Mutations in a nanobody directed at plant protein phosphatase 5

Target, serine/threonine-protein phosphatase 5 from Mesangiospermae (possibly a single domain): MGDSSNSNVQKAEELKLRANDAFKANKFSQAVELYDQAIDLNGSNAVYWANRAFAHTKLEEYGSAVQDATKAIEIDPKYSKGYYRRGAAYLAMGKFKEALKDFQQVSGL

Starting nanobody: QVQLVESGGGLVQVGGSLRLSCVVSGSISSDNLMGWYRQAPGKRREMVADIFGSGSAFYAGSVKGRFTISRDNAKKTSYLQMNNVKPEDTGVYYCRLYPRPSYWGQGTQVTVSS

Folding the sequences together gives this model.
């Protein structure tokens, strides 16, 4: 067991795959819980945060989606999906100026 | 150690008003998103209202125009003013503090009677 951080990275990926399966089955609350566990093990992966933002959007939890997508962008400012997820959440909230700014970032990437 | 304590639930008549409060104890950032969720018997928990640290708020469509969320950052408190309540507003109301999911209150029952 000499390298627990590599094991945690691998386990986080397995949890993300299970979360994706729950998402595809429209079990969005379960998907969020599984993305949580992935983030606990590897909180520096922008994909996990962006995926959880999308699951929150499906639950109409747009504030949570904005918070998660913002974290994905902080981790990787060139990860276009982070901006897309935040823009989509802002748009659903009626925050059109904020959404436009994020969508413009997607096109510039 | 963050604890959330809801108060203000109870019985309210259709068309009436009720104010819920959630006090957060422990160390929190003023940037934390605070929110209220509810769960009726046999239904999924649903978001009711969120409020950013800036005071910007968002509401579920079913409560927009009737409920108002506010916060007092100095008191670490969020409020949900429920006006013109309907039978479908009956449920257990939970205070939430982002980041999730370890920061939920235990809930306060709101029962709307005709």
């Amino acid at each position: 067991m000499g390298d627990s951080s590599n094991s945690n990275v691998q386990k986080a990926e397995e949890l993300k795959l299970r979360a994706n399966d729950a998402f595809k089955a429209n079990k969005f609350s379960q998907a969020v819980e599984l993305y949580d566990q992935a983030i606990d093990l590897n909180g520096s992966n922008a994909v996990y945060w962006a995926n959880r933002a999308f699951a929150h959007t499906k639950l109409e939890e747009y504030g949570s989606a904005v918070q998660d997508a913002t974290k994905a962008i902080e981790i990787d400012p060139k990860y276009s999906k982070g901006y897309y997820r935040r823009g989509a959440a802002y748009l659903a909230m009626g925050k059109f100026k904020e959404a436009l700014k994020d969508f413009q970032q997607v096109s510039g990437l | 150690q963050v604890q959330l304590v809801e108060s203000g639930g109870g019985l309210v008549q259709v068309g009436g008003s009720l104010r819920l409060s959630c006090v957060v104890s422990g160390s929190i950032s003023s940037d934390n998103l605070m929110g209220w969720y509810r769960q009726a018997p046999g239904k999924r928990r649903e978001m009711v209202a969120d409020i950013f640290g800036s005071g910007s708020a968002f509401y579920a469509g079913s409560v927009k125009g009737r409920f108002t969320i506010s916060r007092d950052n100095a008191k670490k408190t969020s409020y949900l003013q429920m006006n013109n309540v309907k039978p479908e507003d009956t449920g257990v109301y939970y205070c939430r503090l982002y980041p999730r999911p370890s920061y939920w209150g235990q809930g306060t029952q709101v029962t709307v009677s005709s």

The site was a largely helical surface of the target. The nanobody's CDR3 loop lay against target Asp36, Ser64, Gln67 and Asp68, while CDR1 and CDR2 covered target Tyr62, Gly63, Val66, Gln67 and Met93. Framework Tyr37 rested on target Glu61. Residues are numbered sequentially along each chain, not by an antibody scheme.

All structures and binding effects were computed and would need experiments to confirm them. Each variant was a mutated nanobody, compared with the baseline, the best design up to that point.

1. Ser56 to Thr in CDR2 was combined with Tyr98 to Asn in CDR3. Ser56 had grazed target Lys95, while Tyr98 had packed on target Gln67 and Asp68, hydrogen bonding to the latter. For this variant, expected binding was far weaker than the baseline's. No reliable pose emerged. The shorter Asn may have left the tyrosine's space unfilled, though the mutations were not separated.

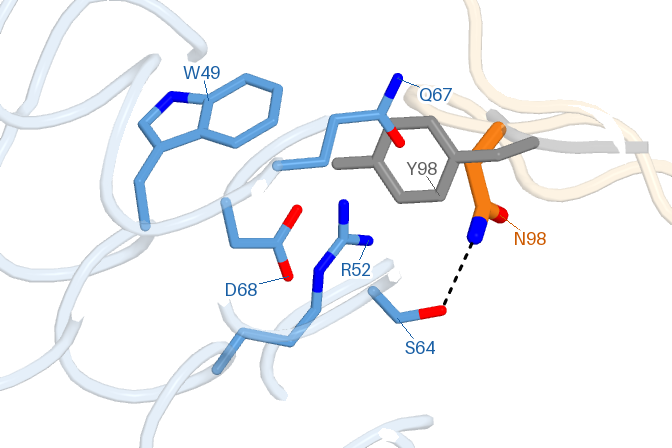
Tyr98 to Asn near target Gln67 and Asp68, with the old side chain gray, the new one orange and target residues blue. Dashes in these pictures mark polar contacts in a single prediction; only those that persist from model to model count as bonds in the text.

2. Arg100 to Tyr replaced a CDR3 residue that formed a salt bridge with target Asp36. With this mutation, the modelled nanobody appeared to bind less tightly. Its placement was uncertain, possibly because nothing replaced the charge pairing.

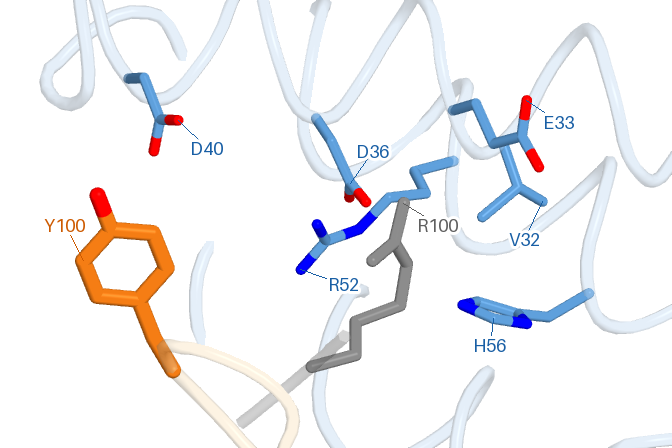
Arg100 to Tyr, laid onto the earlier pose, near target Asp36, Asp40 and Arg52.

3. Phe52 to Asp in CDR2 accompanied Arg96 to Lys in CDR3. Phe52 had packed on target Val66, Gln67 and Met93, and Arg96 had hydrogen bonded to target Ser64. Predicted binding worsened sharply. No pose could be trusted, but a carboxylate would plausibly be a poor partner for valine and methionine.

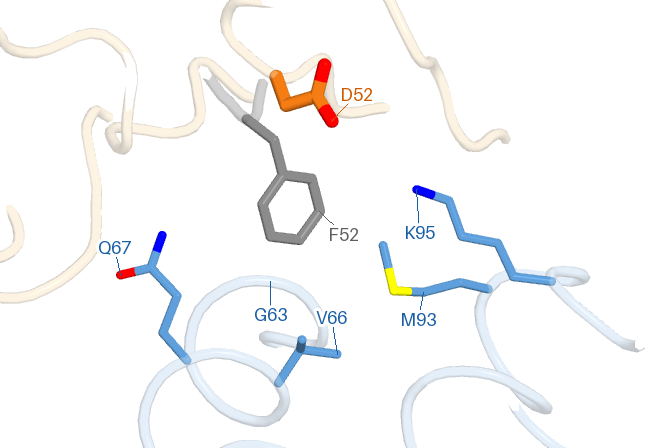
Phe52 to Asp near target Val66, Gln67 and Met93.

4. Arg100 to Tyr was paired with Pro101 to Arg. Arg100 had held the salt bridge to target Asp36, which Pro101 only brushed. Computed affinity turned out far higher, and both mutations entered the baseline. Arg101 formed salt bridges with target Asp36 and Asp40, while Tyr100 packed on target Trp49 and made a backbone hydrogen bond to target Arg52. Tyr98 gained contacts with target His56 and Ser64. Since Tyr100 alone had been unfavorable, replacing the proline probably let the loop settle differently.

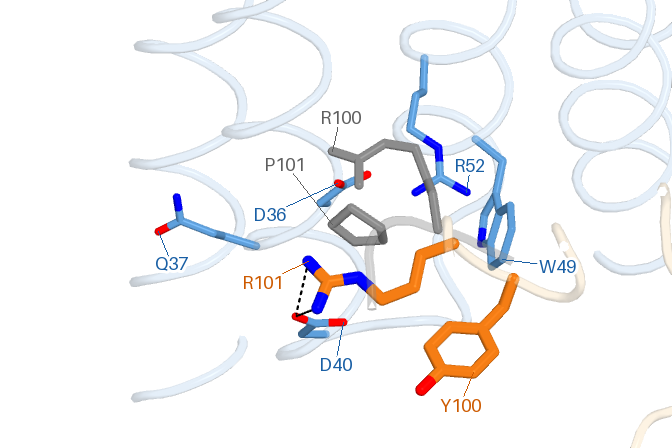
Arg100 to Tyr and Pro101 to Arg near target Asp36, Asp40, Trp49 and Arg52, with the old binder laid onto the new pose.

5. Tyr98 to Phe was combined with Tyr100 to Arg. Tyr98 had hydrogen bonded to target Arg52, His56 and Asp68, and Tyr100 had rested on target Trp49. Expected binding was far weaker than the baseline's. Arg100 kept the Trp49 contact and bonded to the backbone of target Ile39. Phe98 retained much of the packing but lost the side-chain hydrogen bonds, making the missing hydroxyl a likely, though not isolated, cause.

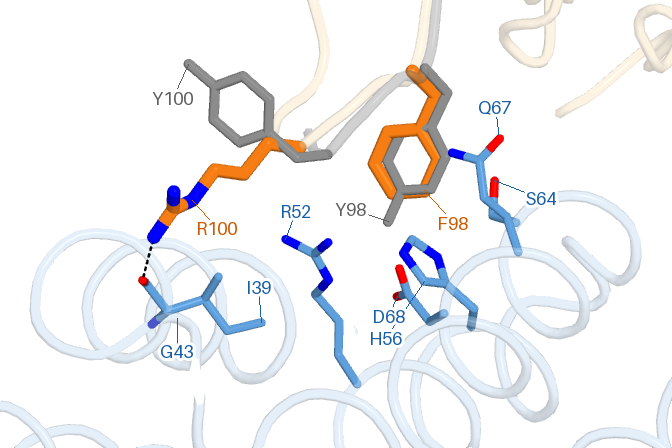
Tyr98 to Phe and Tyr100 to Arg near target Ile39, Arg52, His56 and Asp68.

6. Pro99 to Gln altered a CDR3 position with no persistent target contact. With Gln99, the nanobody was predicted to bind more tightly, and this became the baseline. Gln99 made no steady contact either, so any benefit was presumably indirect, perhaps a freer backbone between the two tyrosines.

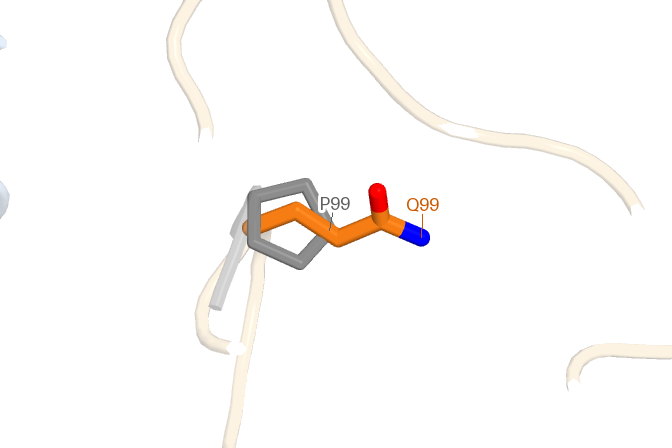
Pro99 to Gln, with no target residue close enough to be drawn.

7. Tyr100 to Arg and Arg101 to Pro restored two starting residues. Tyr100 had contacted target Trp49 and Arg52, and Arg101 target Asp36 and Asp40. Modelled binding deteriorated greatly. No dependable pose was found, consistent with the loss of the loop arrangement seen in variant 4.

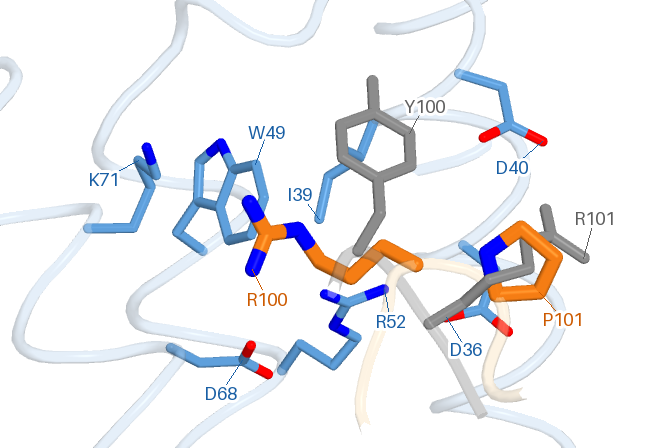
Tyr100 to Arg and Arg101 to Pro, laid onto the earlier pose, near target Asp36, Asp40 and Trp49.

8. Tyr98 to His accompanied Arg101 to Tyr. Tyr98 had bonded to target Arg52, His56 and Asp68, and Arg101 had formed a salt bridge with target Asp40. Predicted affinity came out far lower. His98 kept only the Asp68 hydrogen bond, perhaps because its reach was shorter, and Tyr101 offered Asp40 a neutral hydrogen bond. Either change could have contributed.

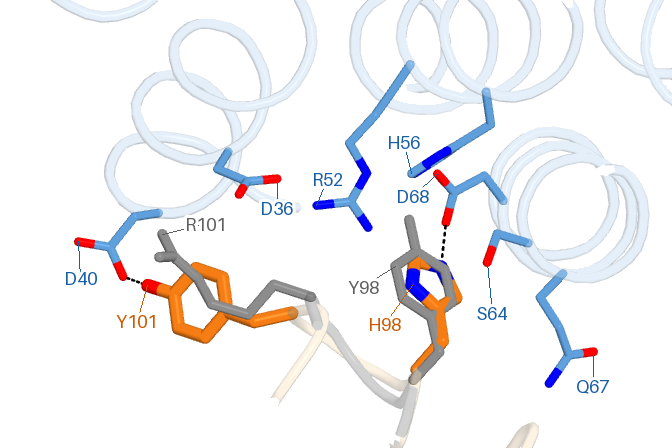
Tyr98 to His and Arg101 to Tyr near target Asp40, Arg52, His56 and Asp68.

9. Phe52 to Tyr was paired with Ala57 to Val in CDR2. Phe52 had packed on target Gly63, Val66, Gln67 and Met93, while Ala57 had skimmed target Lys95. We would expect this variant to bind more weakly than the baseline. Tyr52 retained only Gln67, Val57 made no lasting contact, and hydrogen bonds from nanobody Asp31 and Ser56 disappeared. The added hydroxyl may have fitted poorly in this largely nonpolar patch.

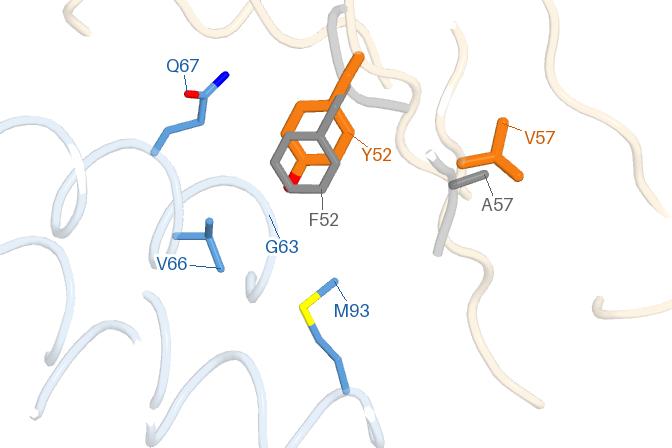
Phe52 to Tyr and Ala57 to Val near target Val66, Gln67 and Met93.

10. Arg101 to Pro was tested alone, replacing the side chain that met target Asp36 and Asp40. With proline, the modelled nanobody appeared to bind far less tightly. No convincing pose formed. Lost charge, a constrained backbone or both could have been responsible.

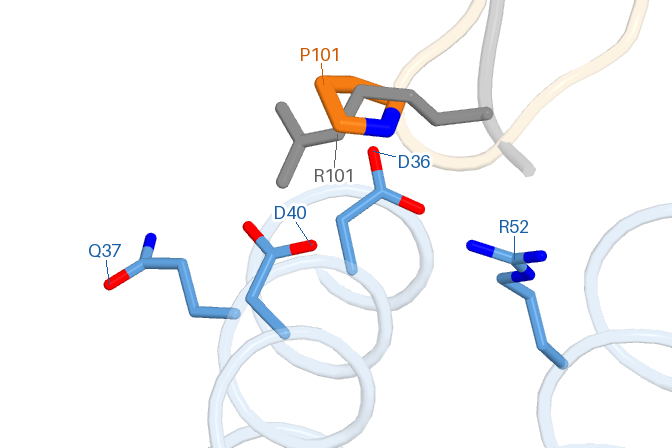
Arg101 to Pro, laid onto the earlier pose, near target Asp36 and Asp40.

11. Asp31 to Leu in CDR1 was combined with Arg101 to Pro. Asp31 had made a backbone hydrogen bond to target Gln67 and sat near the like-charged target Glu74, while Arg101 had paired with target Asp40. Computed binding worsened markedly. The pose shifted, neither new residue held a steady contact, and Tyr98 lost its bond to target His56. Removing a possible repulsion evidently did not offset the proline.

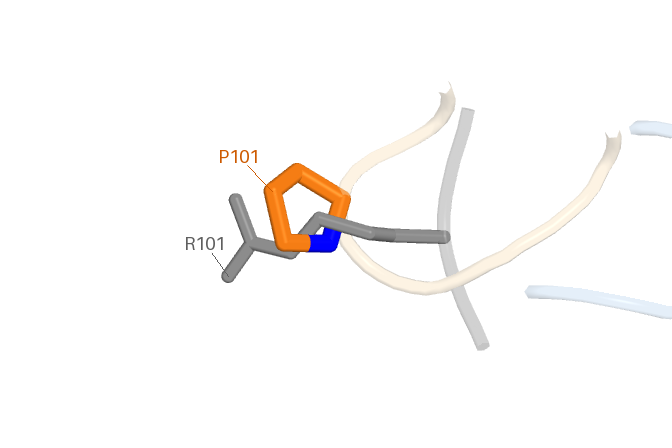
Arg101 to Pro, with the old binder laid onto the new pose and no target residue close enough to be drawn.

12. Leu33 to Thr changed a CDR1 residue that packed on target Gly63 and Gln67. Predicted affinity turned out far lower. Thr33 hydrogen bonded to Gln67, but the leucine's packing was lost, as was that of Phe52 on Gln67. Nonpolar bulk seemed to matter more here than added hydrogen bonds.

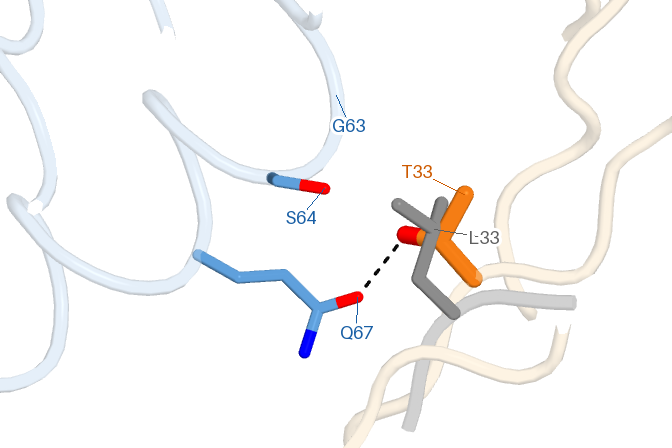
Leu33 to Thr near target Gly63, Ser64 and Gln67.

13. Arg96 to Ala accompanied Arg101 to Tyr. The arginines had engaged target Ser64 and the target's Asp36 and Asp40, respectively. Expected binding was much weaker than the baseline's. Without a reliable pose, contacts could not explain the result, although the loop had lost two positive charges near an acidic surface.

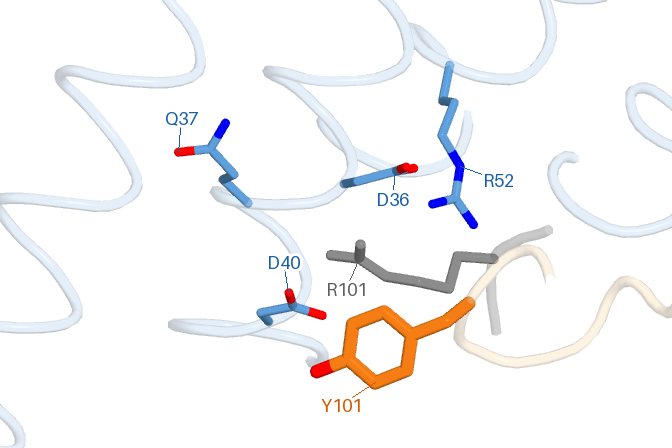
Arg101 to Tyr, laid onto the earlier pose, near target Asp36 and Asp40.

14. Arg96 to His was paired with Arg101 to Lys, replacing the same partners of target Ser64, Asp36 and Asp40. With these mutations, the nanobody was predicted to bind more tightly, and both joined the baseline. His96 only grazed Ser64, and Lys101 lightly touched target Asp36, Asp40 and Arg52. The contacts did not account for the gain, but suggested that neither the hydrogen bond nor the salt bridge was indispensable.

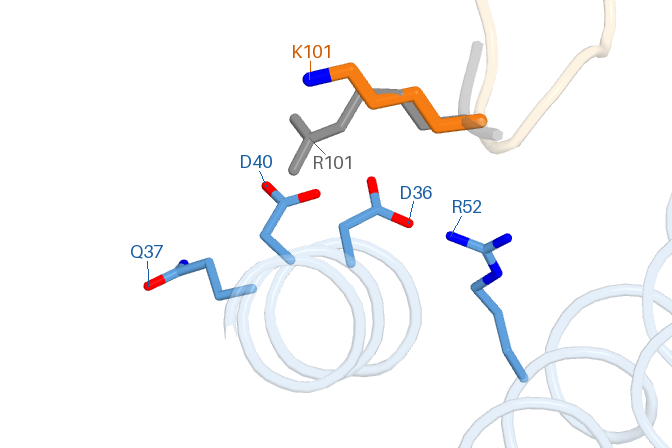
Arg101 to Lys near target Asp36, Asp40 and Arg52.

15. Phe58 to Tyr in CDR2 was combined with Lys101 to Ile. Phe58 had packed on target Tyr62 and Met93, and Lys101 had brushed target Asp36, Asp40 and Arg52. Modelled binding held about level, and the baseline was kept. Tyr58 preserved the packing, while Ile101 remained marginal. Position 101 apparently did not require a charge here, pointing to backbone constraint as proline's drawback.

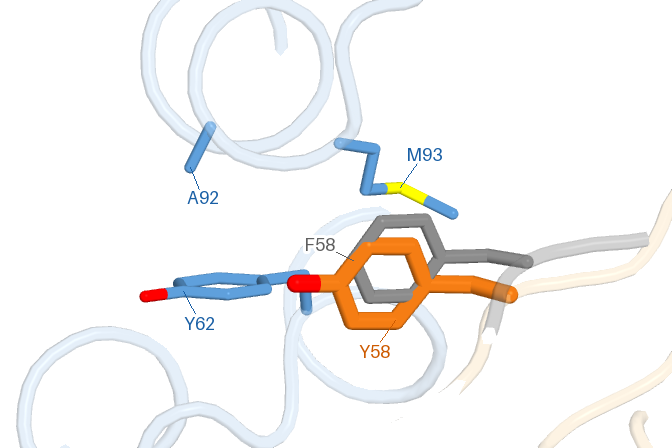
Phe58 to Tyr near target Tyr62, Ala92 and Met93.

16. Tyr98 to Leu replaced the ring that packed on target His56, Ser64, Gln67 and Asp68 and bonded to target Arg52, His56 and Asp68. Computed affinity came out far lower. Leu98 packed only on Ser64 and Gln67, and Phe52 lost target Met93, despite new contacts elsewhere. This single mutation suggested that nonpolar bulk could not replace tyrosine's reach and hydroxyl.

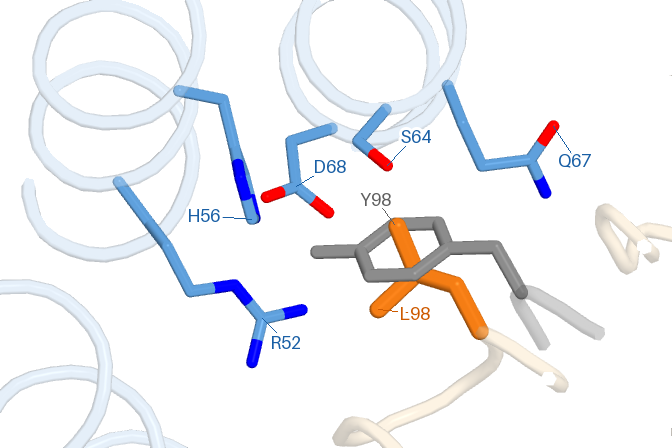
Tyr98 to Leu near target Arg52, His56, Ser64, Gln67 and Asp68.

17. Leu33 to Asp accompanied Phe52 to Lys. Together, the old residues had covered target Gly63, Val66, Gln67 and Met93. For this variant, expected binding was far weaker than the baseline's. No credible pose emerged, probably because burying charges against this uncharged surface was costly.

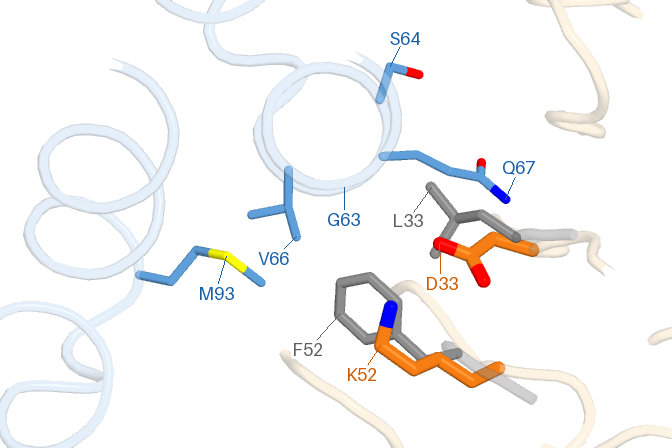
Leu33 to Asp and Phe52 to Lys near target Gly63, Val66, Gln67 and Met93.

18. Asp31 to Trp was paired with Phe58 to Trp. Asp31 had bonded through its backbone to target Gln67, and Phe58 had rested on target Tyr62 and Met93. With both tryptophans, the modelled nanobody appeared to bind less tightly. Trp58 kept the same partners, whereas Trp31 scarcely reached Gln67. The lost backbone bond was a possible cause, though bulk at either position could have contributed.

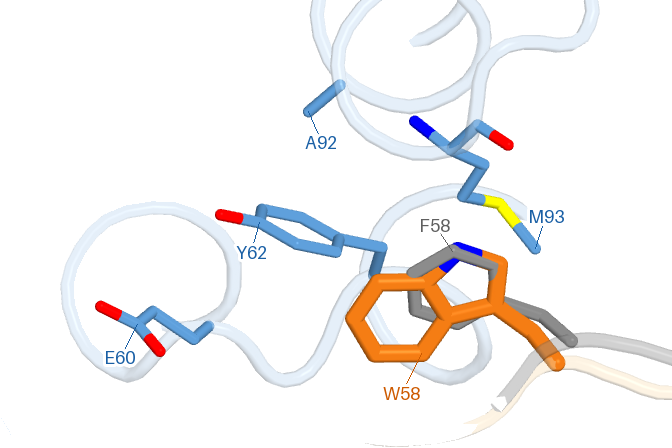
Phe58 to Trp near target Glu60, Tyr62 and Met93.

19. Phe52 to Leu replaced the ring lying on target Val66, Gln67 and Met93. Predicted binding worsened. Leu52 kept only Gln67, and Ser56 lost its bond to target Lys95, although other nanobody residues gained packing on target Glu61 and Gly63. Leucine was probably too small to span the patch.

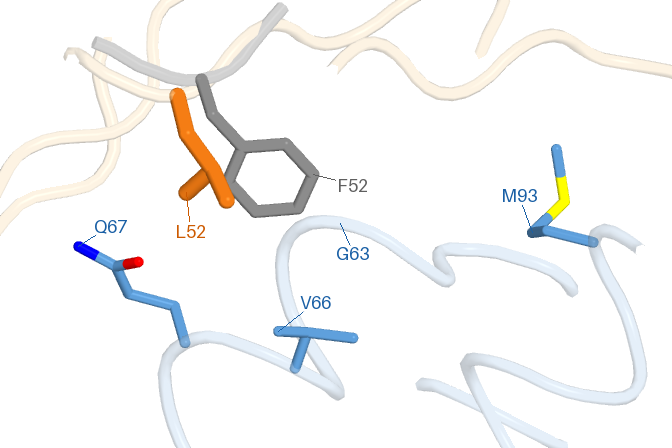
Phe52 to Leu near target Val66, Gln67 and Met93.

The best design was variant 14, carrying Arg96 to His, Pro99 to Gln, Arg100 to Tyr and Pro101 to Lys. Its interface was modelled with confidence, and its predicted binding was far stronger than the starting nanobody's.

Final nanobody: QVQLVESGGGLVQVGGSLRLSCVVSGSISSDNLMGWYRQAPGKRREMVADIFGSGSAFYAGSVKGRFTISRDNAKKTSYLQMNNVKPEDTGVYYCHLYQYKSYWGQGTQVTVSS

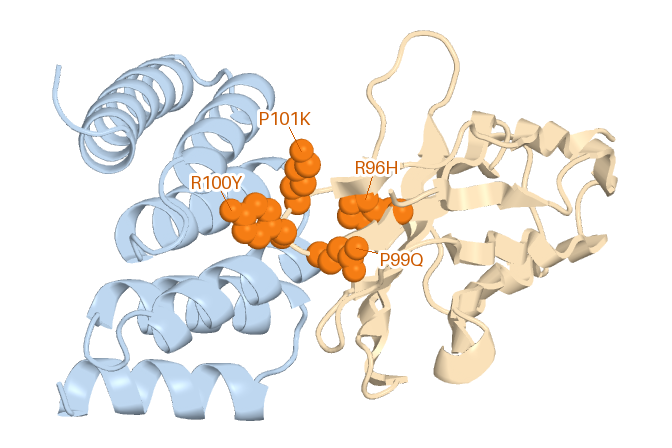
The final complex, with the target pale blue, the binder pale orange and side chains differing from the start shown as orange spheres.

The predictions favored an interface built on two groups of nanobody residues. In CDR3, Tyr98 supplied a ring for packing and a hydroxyl among target Arg52, His56 and Asp68, while Tyr100 lay on target Ile39 and Trp49, provided that position 101 was not proline. In CDR1 and CDR2, nonpolar Leu33 and Phe52 covered target Gly63, Val66, Gln67 and Met93, and position 58 placed a ring, Phe or apparently Tyr, on target Tyr62 and Met93. Hydrogen bonds from the Asp31 backbone to target Gln67 and from Ser56 to target Lys95 supplemented this packing. The predictions argued against replacing Tyr98, putting smaller, polar or charged side chains at 33 or 52, and keeping proline at 99 or 101 beside Tyr100. A salt bridge to target Asp36 or Asp40 appeared optional in the final loop.